Researcher: A loop tyrosine, set between a proline and an aspartate, marks this site on a DUF3601 domain-containing protein from Bacteroidota.

The target sequence is: MVSVETCNGHLSDLRQGDRIKVIRGFKDFDGDEIKPDTVWTFVSYNYFPYDDGYTFTFDEGVIRLAGIDERNVLVLENAPQYFDLLT

The starting antibody Fv is: VH: EVQLQQSGAELVRAGSSVKMSCKASGYTIKSYDINWVKQRPGQGLEWIGYINLNSGYTKYNEKFKGKTTLTVDKSSSTAYMQLRSLTSEDSAVYFCARVEIRGDIPGFQYWGQGTTLTVSS VL: DISMTQGTSSLSARLGDRVTISCRASQDLKNYLNWYQQKPDGTVSLLIYYANKLHSGVPSRFSGSGSGTDYSLTISTLEQEDIATYFCQQIGSANMTFGGGTKLEIK

The two are predicted to dock like this:
Amino acid sequence: MVSVETCNGHLSDLRQGDRIKVIRGFKDFDGDEIKPDTVWTFVSYNYFPYDDGYTFTFDEGVIRLAGIDERNVLVLENAPQYFDLLT
Amino acid sequence: EVQLQQSGAELVRAGSSVKMSCKASGYTIKSYDINWVKQRPGQGLEWIGYINLNSGYTKYNEKFKGKTTLTVDKSSSTAYMQLRSLTSEDSAVYFCARVEIRGDIPGFQYWGQGTTLTVSS
Amino acid sequence: DISMTQGTSSLSARLGDRVTISCRASQDLKNYLNWYQQKPDGTVSLLIYYANKLHSGVPSRFSGSGSGTDYSLTISTLEQEDIATYFCQQIGSANMTFGGGTKLEIK
Repeated sequence: MVSVETCNGHLSDLRQGDRIKVIRGFKDFDGDEIKPDTVWTFVSYNYFPYDDGYTFTFDEGVIRLAGIDERNVLVLENAPQYFDLLT
Repeated sequence: EVQLQQSGAELVRAGSSVKMSCKASGYTIKSYDINWVKQRPGQGLEWIGYINLNSGYTKYNEKFKGKTTLTVDKSSSTAYMQLRSLTSEDSAVYFCARVEIRGDIPGFQYWGQGTTLTVSS
Repeated sequence: DISMTQGTSSLSARLGDRVTISCRASQDLKNYLNWYQQKPDGTVSLLIYYANKLHSGVPSRFSGSGSGTDYSLTISTLEQEDIATYFCQQIGSANMTFGGGTKLEIK
């Protein structure tokens, strides 16, 4: 098994151009399905206090994870279980 | 162009309920939150809550939780607000407004024209 | 909840004047503060977001300033079309709140 780890398991540690692969599927805050085997290239993120939420922008799409949703918190706090950083 | 089209003015009796609509049109990238705002005559603005047009997630200002129900028809991109047990305090203009979080603008960029509610005794 | 206080509910000024409208929060907003304009016909539009960023299409005579709990909206040279009511809004917490508004009139 070769796994590429993200820095300390949080998506906010990604740098522009980092590539991730989704290894466990989930629904983001907007209800969009993020499927396993998705490979996306990171651009940037924003944080907004009104939903304690992150919006992660990739070249291929957007993932919204809000701290007011306990299912999203699981993804944010356990990123290595959901994503691989590819090298 | 992004637009929010609200339903027409309402005249209703105290004690009844009313349901008003806000139809979203035009393209934005994953901007699904529709916020509702109350403005009583000659007064300021109060945030009521929001509903996500895609997921149906709702968040309410605690002040309005017993008064208000937000729902969505995803297929028509229409948000609804129901107000119940109406009193004269509910007479106001009600706006819907849209946040475009993903555009780095944490503000209500798009506003509907408002729906005037008049509650008679 | 974060309360928002606008220093005056009504303000009179002459065309060409420099006008400043104040807004004070009960807690540090970390610049999560917006300004809106409501025209006499009821139309509401965003002017300034994140304390000092000018929204697209808003004339450059408008600017926002401040930090922490104290914020201001400035119109450098008042024009007739600027007659409106101005609201600040905090989004630095889960329960968003607005200031009471400042109605701007011609003297």

Modeller: That tyrosine is Y50. Target residues have no prefix, while H: and L: mark the antibody's heavy and light chains, each numbered sequentially. All structures and outcomes here come from computation, not experiment.

Researcher: What do H:I29P in CDR-H1 and H:S55G in CDR-H2 do?

Modeller: H:I29 grazes V62, and H:S55 grazes F29, D30 and G31. The candidate ranks lower than the start. Neither replacement holds a contact, and H:D33 loses its salt bridge to R64. Proline and glycine may disturb the loops' shapes.

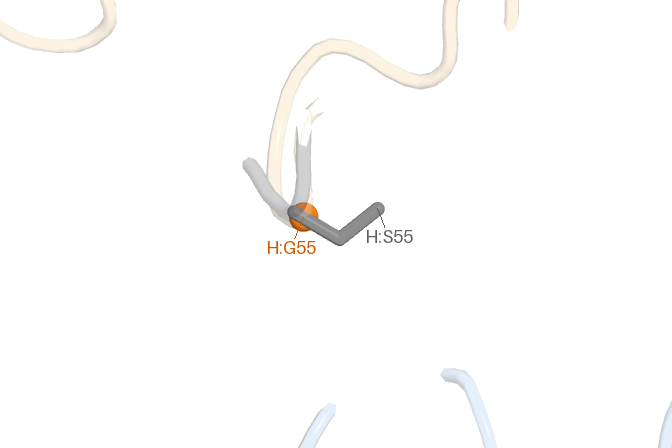
H:S55G, with the old binder overlaid on the new pose, has the old side chain gray and the new residue orange, while target residues, otherwise blue, are too distant to appear. These views use one predicted model apiece and draw its polar contacts as dashes; a bond that most other predictions lack is treated as absent in the text.

Researcher: And H:I101R in CDR-H3?

Modeller: H:I101 rests against F48, Y50 and R64. The ranking hardly moves, so the start remains the running best. Arginine forms a salt bridge with D51, but repulsion from R64 may cancel the benefit.

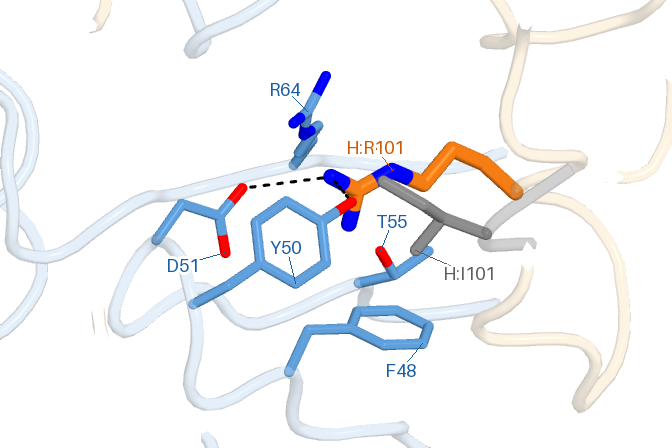
H:I101R is shown with F48, Y50, D51 and R64.

Researcher: How about H:S55D with L:I91F in CDR-L3?

Modeller: The serine skims F29 through G31, and the isoleucine skims P49 and Y50. This pair is predicted to weaken binding. The antibody sits differently, with H:D55 unengaged and L:F91 brushing E77 and P80, so neither can be blamed alone.

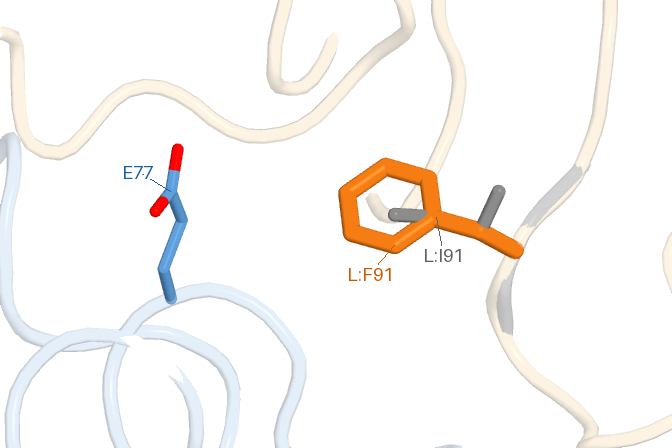
L:I91F appears near E77, with the old binder overlaid on the new pose.

Researcher: What about H:I101V and H:P106Y, both in CDR-H3?

Modeller: Both old residues touch F48, and H:I101 also meets Y50 and R64. The candidate ranks higher and becomes the running best. Valine contacts F48 and R64, tyrosine covers F48, and L:I91 settles against Y50. Together they may fit these rings better.

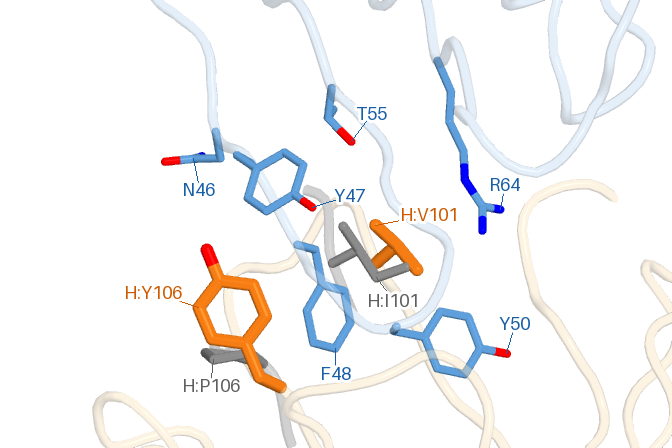
H:I101V and H:P106Y are shown with N46, F48, Y50 and R64.

Researcher: Suppose we add H:Y57F in CDR-H2 and H:D104N in CDR-H3?

Modeller: H:Y57 lies against F29, I68 and D69 and hydrogen-bonds to I68's backbone, while H:D104 grazes N46. Predicted binding strengthens, and both mutations carry forward. Phenylalanine keeps the packing without that bond, and asparagine rests on N46. Removing negative charge near an acidic target may help.

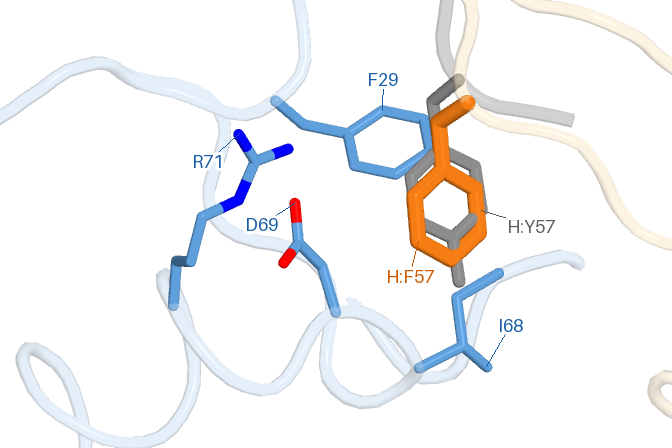
H:Y57F appears with F29, I68, D69 and R71.

Researcher: What does L:A94T do in CDR-L3?

Modeller: Alanine only brushes P49 and Y50. By the model, this candidate is more likely to bind, making it the running best. Threonine packs against D51 and I68, probably filling space that alanine leaves empty.

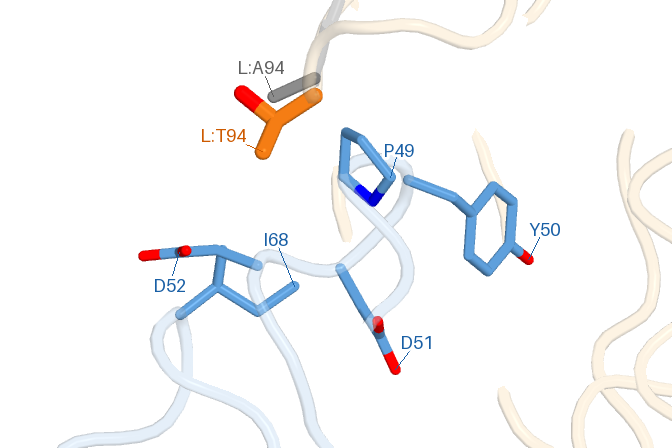
L:A94T is shown with P49, Y50, D51 and I68.

Researcher: And H:N54Q in CDR-H2?

Modeller: Asparagine touches D30 and hydrogen-bonds to its backbone. The candidate ranks about level and is not kept. Glutamine retains those contacts and adds a hydrogen bond to D32, perhaps offset by the cost of ordering a longer side chain.

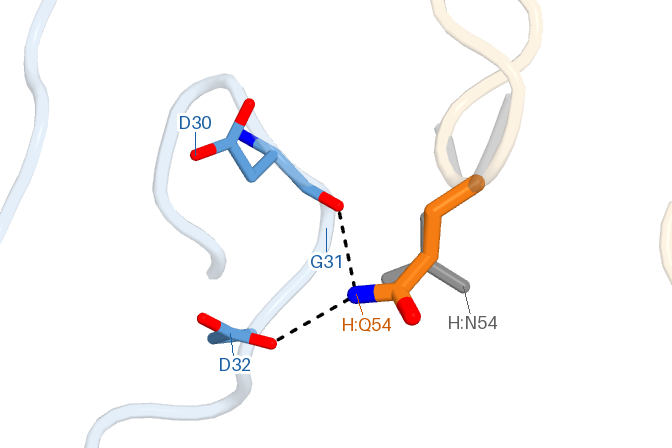
H:N54Q appears beside D30, G31 and D32.

Researcher: What about H:N35L in CDR-H1 with H:S55N?

Modeller: H:N35 hydrogen-bonds to Y50, while H:S55 now bonds to F29's backbone and touches D30. The pair ranks far lower. H:N55 preserves the serine's contacts, but leucine cannot bond to Y50, and H:D33 and H:V99 stop packing there. That suggests H:N35L is responsible, without isolating it.

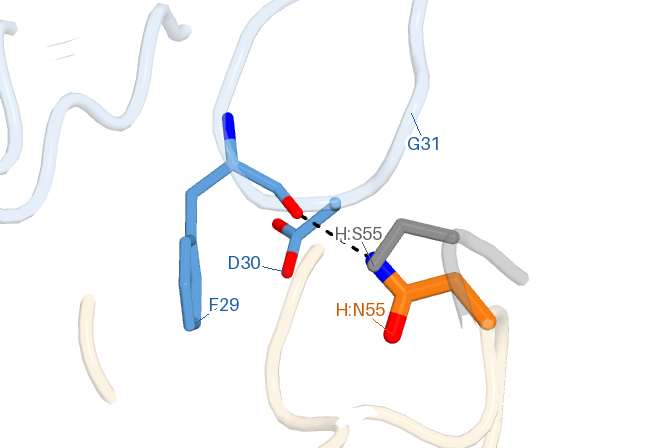
H:S55N is shown with F29, D30 and G31.

Researcher: How does H:V101Q fare?

Modeller: Valine sits against F48, Y50 and R64 in the running best. The mutation is predicted to weaken binding greatly. Glutamine hydrogen-bonds to Y50 and D51, but L:Y32 and L:I91 come off F48. Those bonds may not repay burying a polar group, whereas the earlier arginine has a salt bridge to compensate.

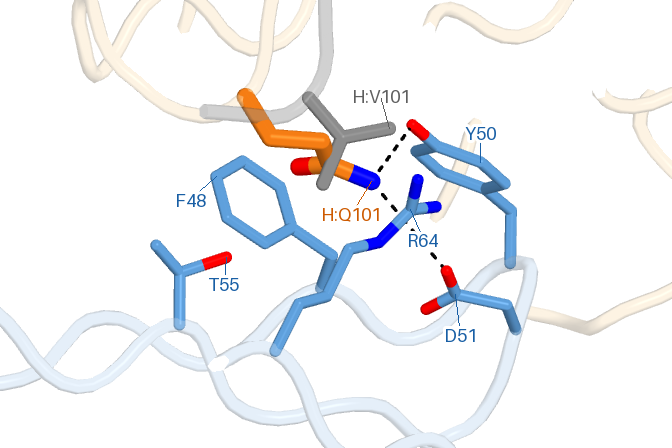
H:V101Q appears with F48, Y50, D51 and R64.

Researcher: And H:D33W in CDR-H1 with L:S93R in CDR-L3?

Modeller: H:D33, though near the like-charged D30, pairs with R64 and both touches and hydrogen-bonds to Y50. L:S93 grazes P49 and Y50. The model makes this candidate far less likely to bind. Tryptophan lies against F29 and Y50, arginine finds no stable partner, and H:N52 and H:S55 lose their hydrogen bonds. Bulk apparently cannot replace that polar network.

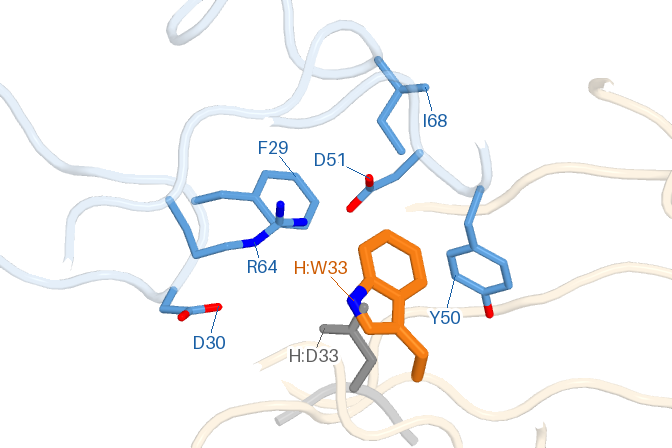
H:D33W is shown with F29, D30, Y50 and R64.

Researcher: What happens with H:S55D and H:Y106W?

Modeller: The serine holds F29's backbone and touches D30, and the tyrosine covers F48. This ranks far below the running best. Aspartate trades its predecessor's contacts for a salt bridge to R71, while tryptophan meets N46 and F48. Extra negative charge near D30, or the larger ring, could be responsible.

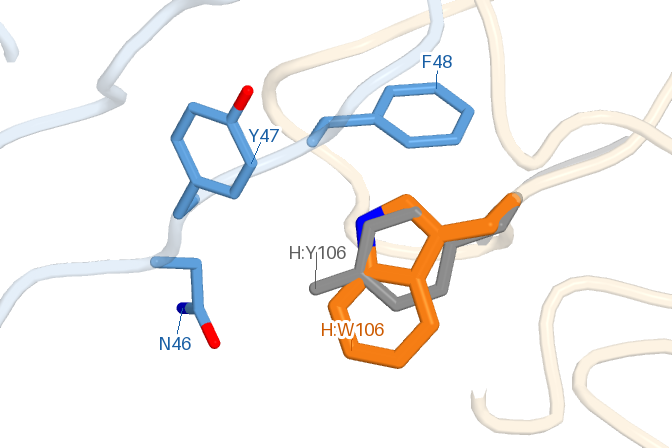
H:Y106W appears with N46, Y47 and F48.

Researcher: How about L:I91L?

Modeller: Isoleucine contacts F48 and Y50. Predicted binding is essentially unchanged, and isoleucine stays. Leucine keeps only F48, suggesting some tolerance in aliphatic shape.

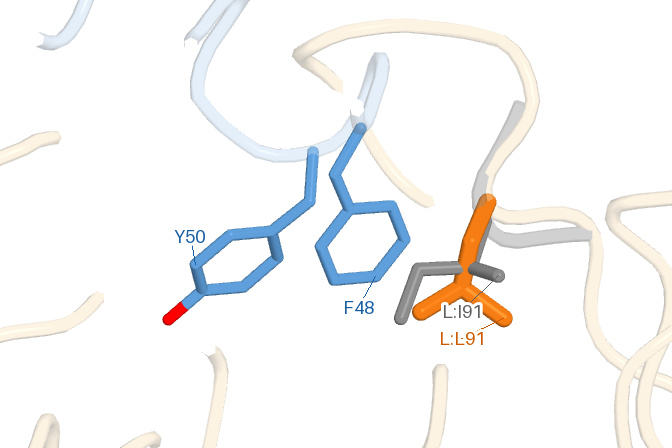
L:I91L is shown with F48 and Y50.

Researcher: And H:R102K in CDR-H3?

Modeller: Arginine forms salt bridges with D28, D30 and D32 and leans on V62. The two rank about equally, so arginine stays. Lysine keeps those bridges and touches V62 and R64, so the positive charge seems to matter most.

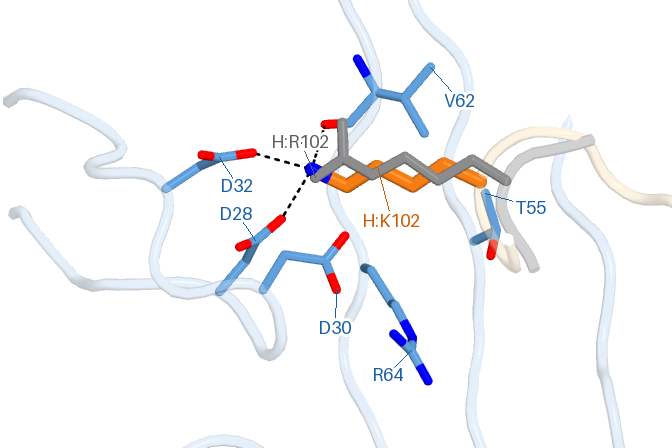
H:R102K appears with D28, D30, D32, V62 and R64.

Researcher: What if H:V101Y and H:Y106V swap those side chains?

Modeller: Beforehand, both touch F48, and valine also meets Y50 and R64. The swap ranks lower. Both replacements contact F48 and Y50, and H:Y101 hydrogen-bonds to R64, but H:R102 loses D28 and V62, and H:N104 stops packing against N46. Relocating the ring may displace the loop between them.

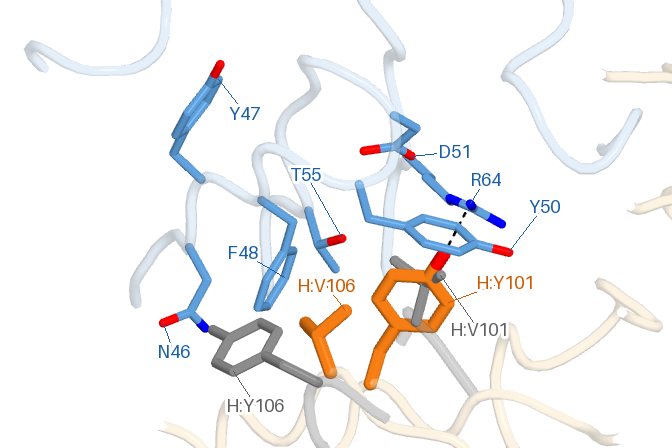
H:V101Y and H:Y106V are shown with N46, F48, Y50 and R64.

Researcher: What about H:N52Q in CDR-H2 with H:F108Y in CDR-H3?

Modeller: H:N52 hydrogen-bonds to D30, and H:F108 scarcely reaches Y50. Binding is predicted to weaken. Glutamine keeps D30 and adds F29 contacts, while tyrosine has no lasting partner. H:D33 loses R64 and H:S55 its backbone bond, which may outweigh the additions.

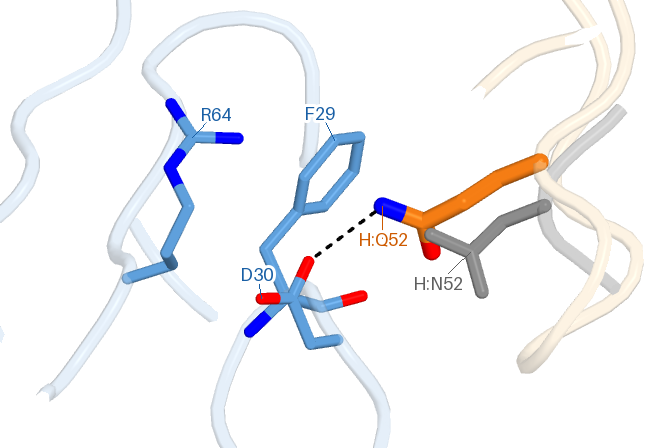
H:N52Q appears with F29, D30 and R64.

Researcher: Which design is best overall?

Modeller: The one carrying H:Y57F, H:I101V, H:D104N, H:P106Y and L:A94T. It ranks far higher than the start, and its interface is confidently predicted.

Its sequence is: VH: EVQLQQSGAELVRAGSSVKMSCKASGYTIKSYDINWVKQRPGQGLEWIGYINLNSGFTKYNEKFKGKTTLTVDKSSSTAYMQLRSLTSEDSAVYFCARVEVRGNIYGFQYWGQGTTLTVSS VL: DISMTQGTSSLSARLGDRVTISCRASQDLKNYLNWYQQKPDGTVSLLIYYANKLHSGVPSRFSGSGSGTDYSLTISTLEQEDIATYFCQQIGSTNMTFGGGTKLEIK

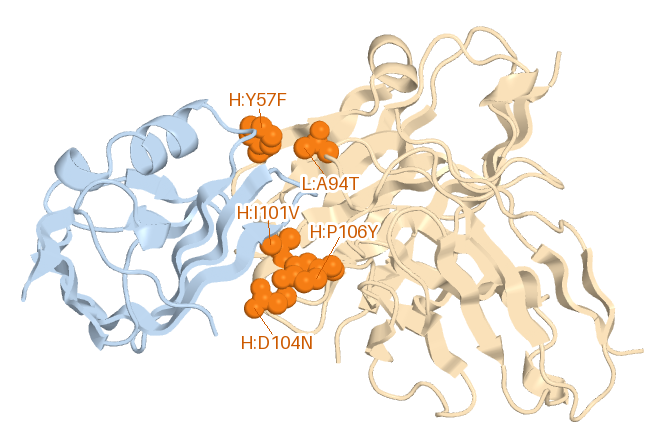
The whole complex shows the target pale blue, the binder pale orange and the mutated side chains as orange spheres.

Researcher: What does this target want from a binder?

Modeller: The predictions favor nonpolar packing around F48 and Y50: compact H:V101 together with aromatic H:Y106, and an aliphatic residue at L:91. They also favor polar partners for Y50 at H:N35 and H:D33, the latter pairing with R64. The acidic patch of D28, D30 and D32 suits arginine or lysine at H:102, with hydrogen bonds to F29 and D30 from H:S55, H:N52 and H:N54. Around I68, they favor aromatic H:F57 and threonine at L:94, and beside N46, neutral H:N104.

They argue against glutamine at H:101 and against swapping the side chains at H:101 and H:106. Replacing H:D33, H:N35, H:N52 or H:S55 also looks risky, though that evidence comes only from paired mutations. Extra hydrogen bonds or salt bridges bring no predicted gain here when they come with disruption of the network around F48, Y50 and D30.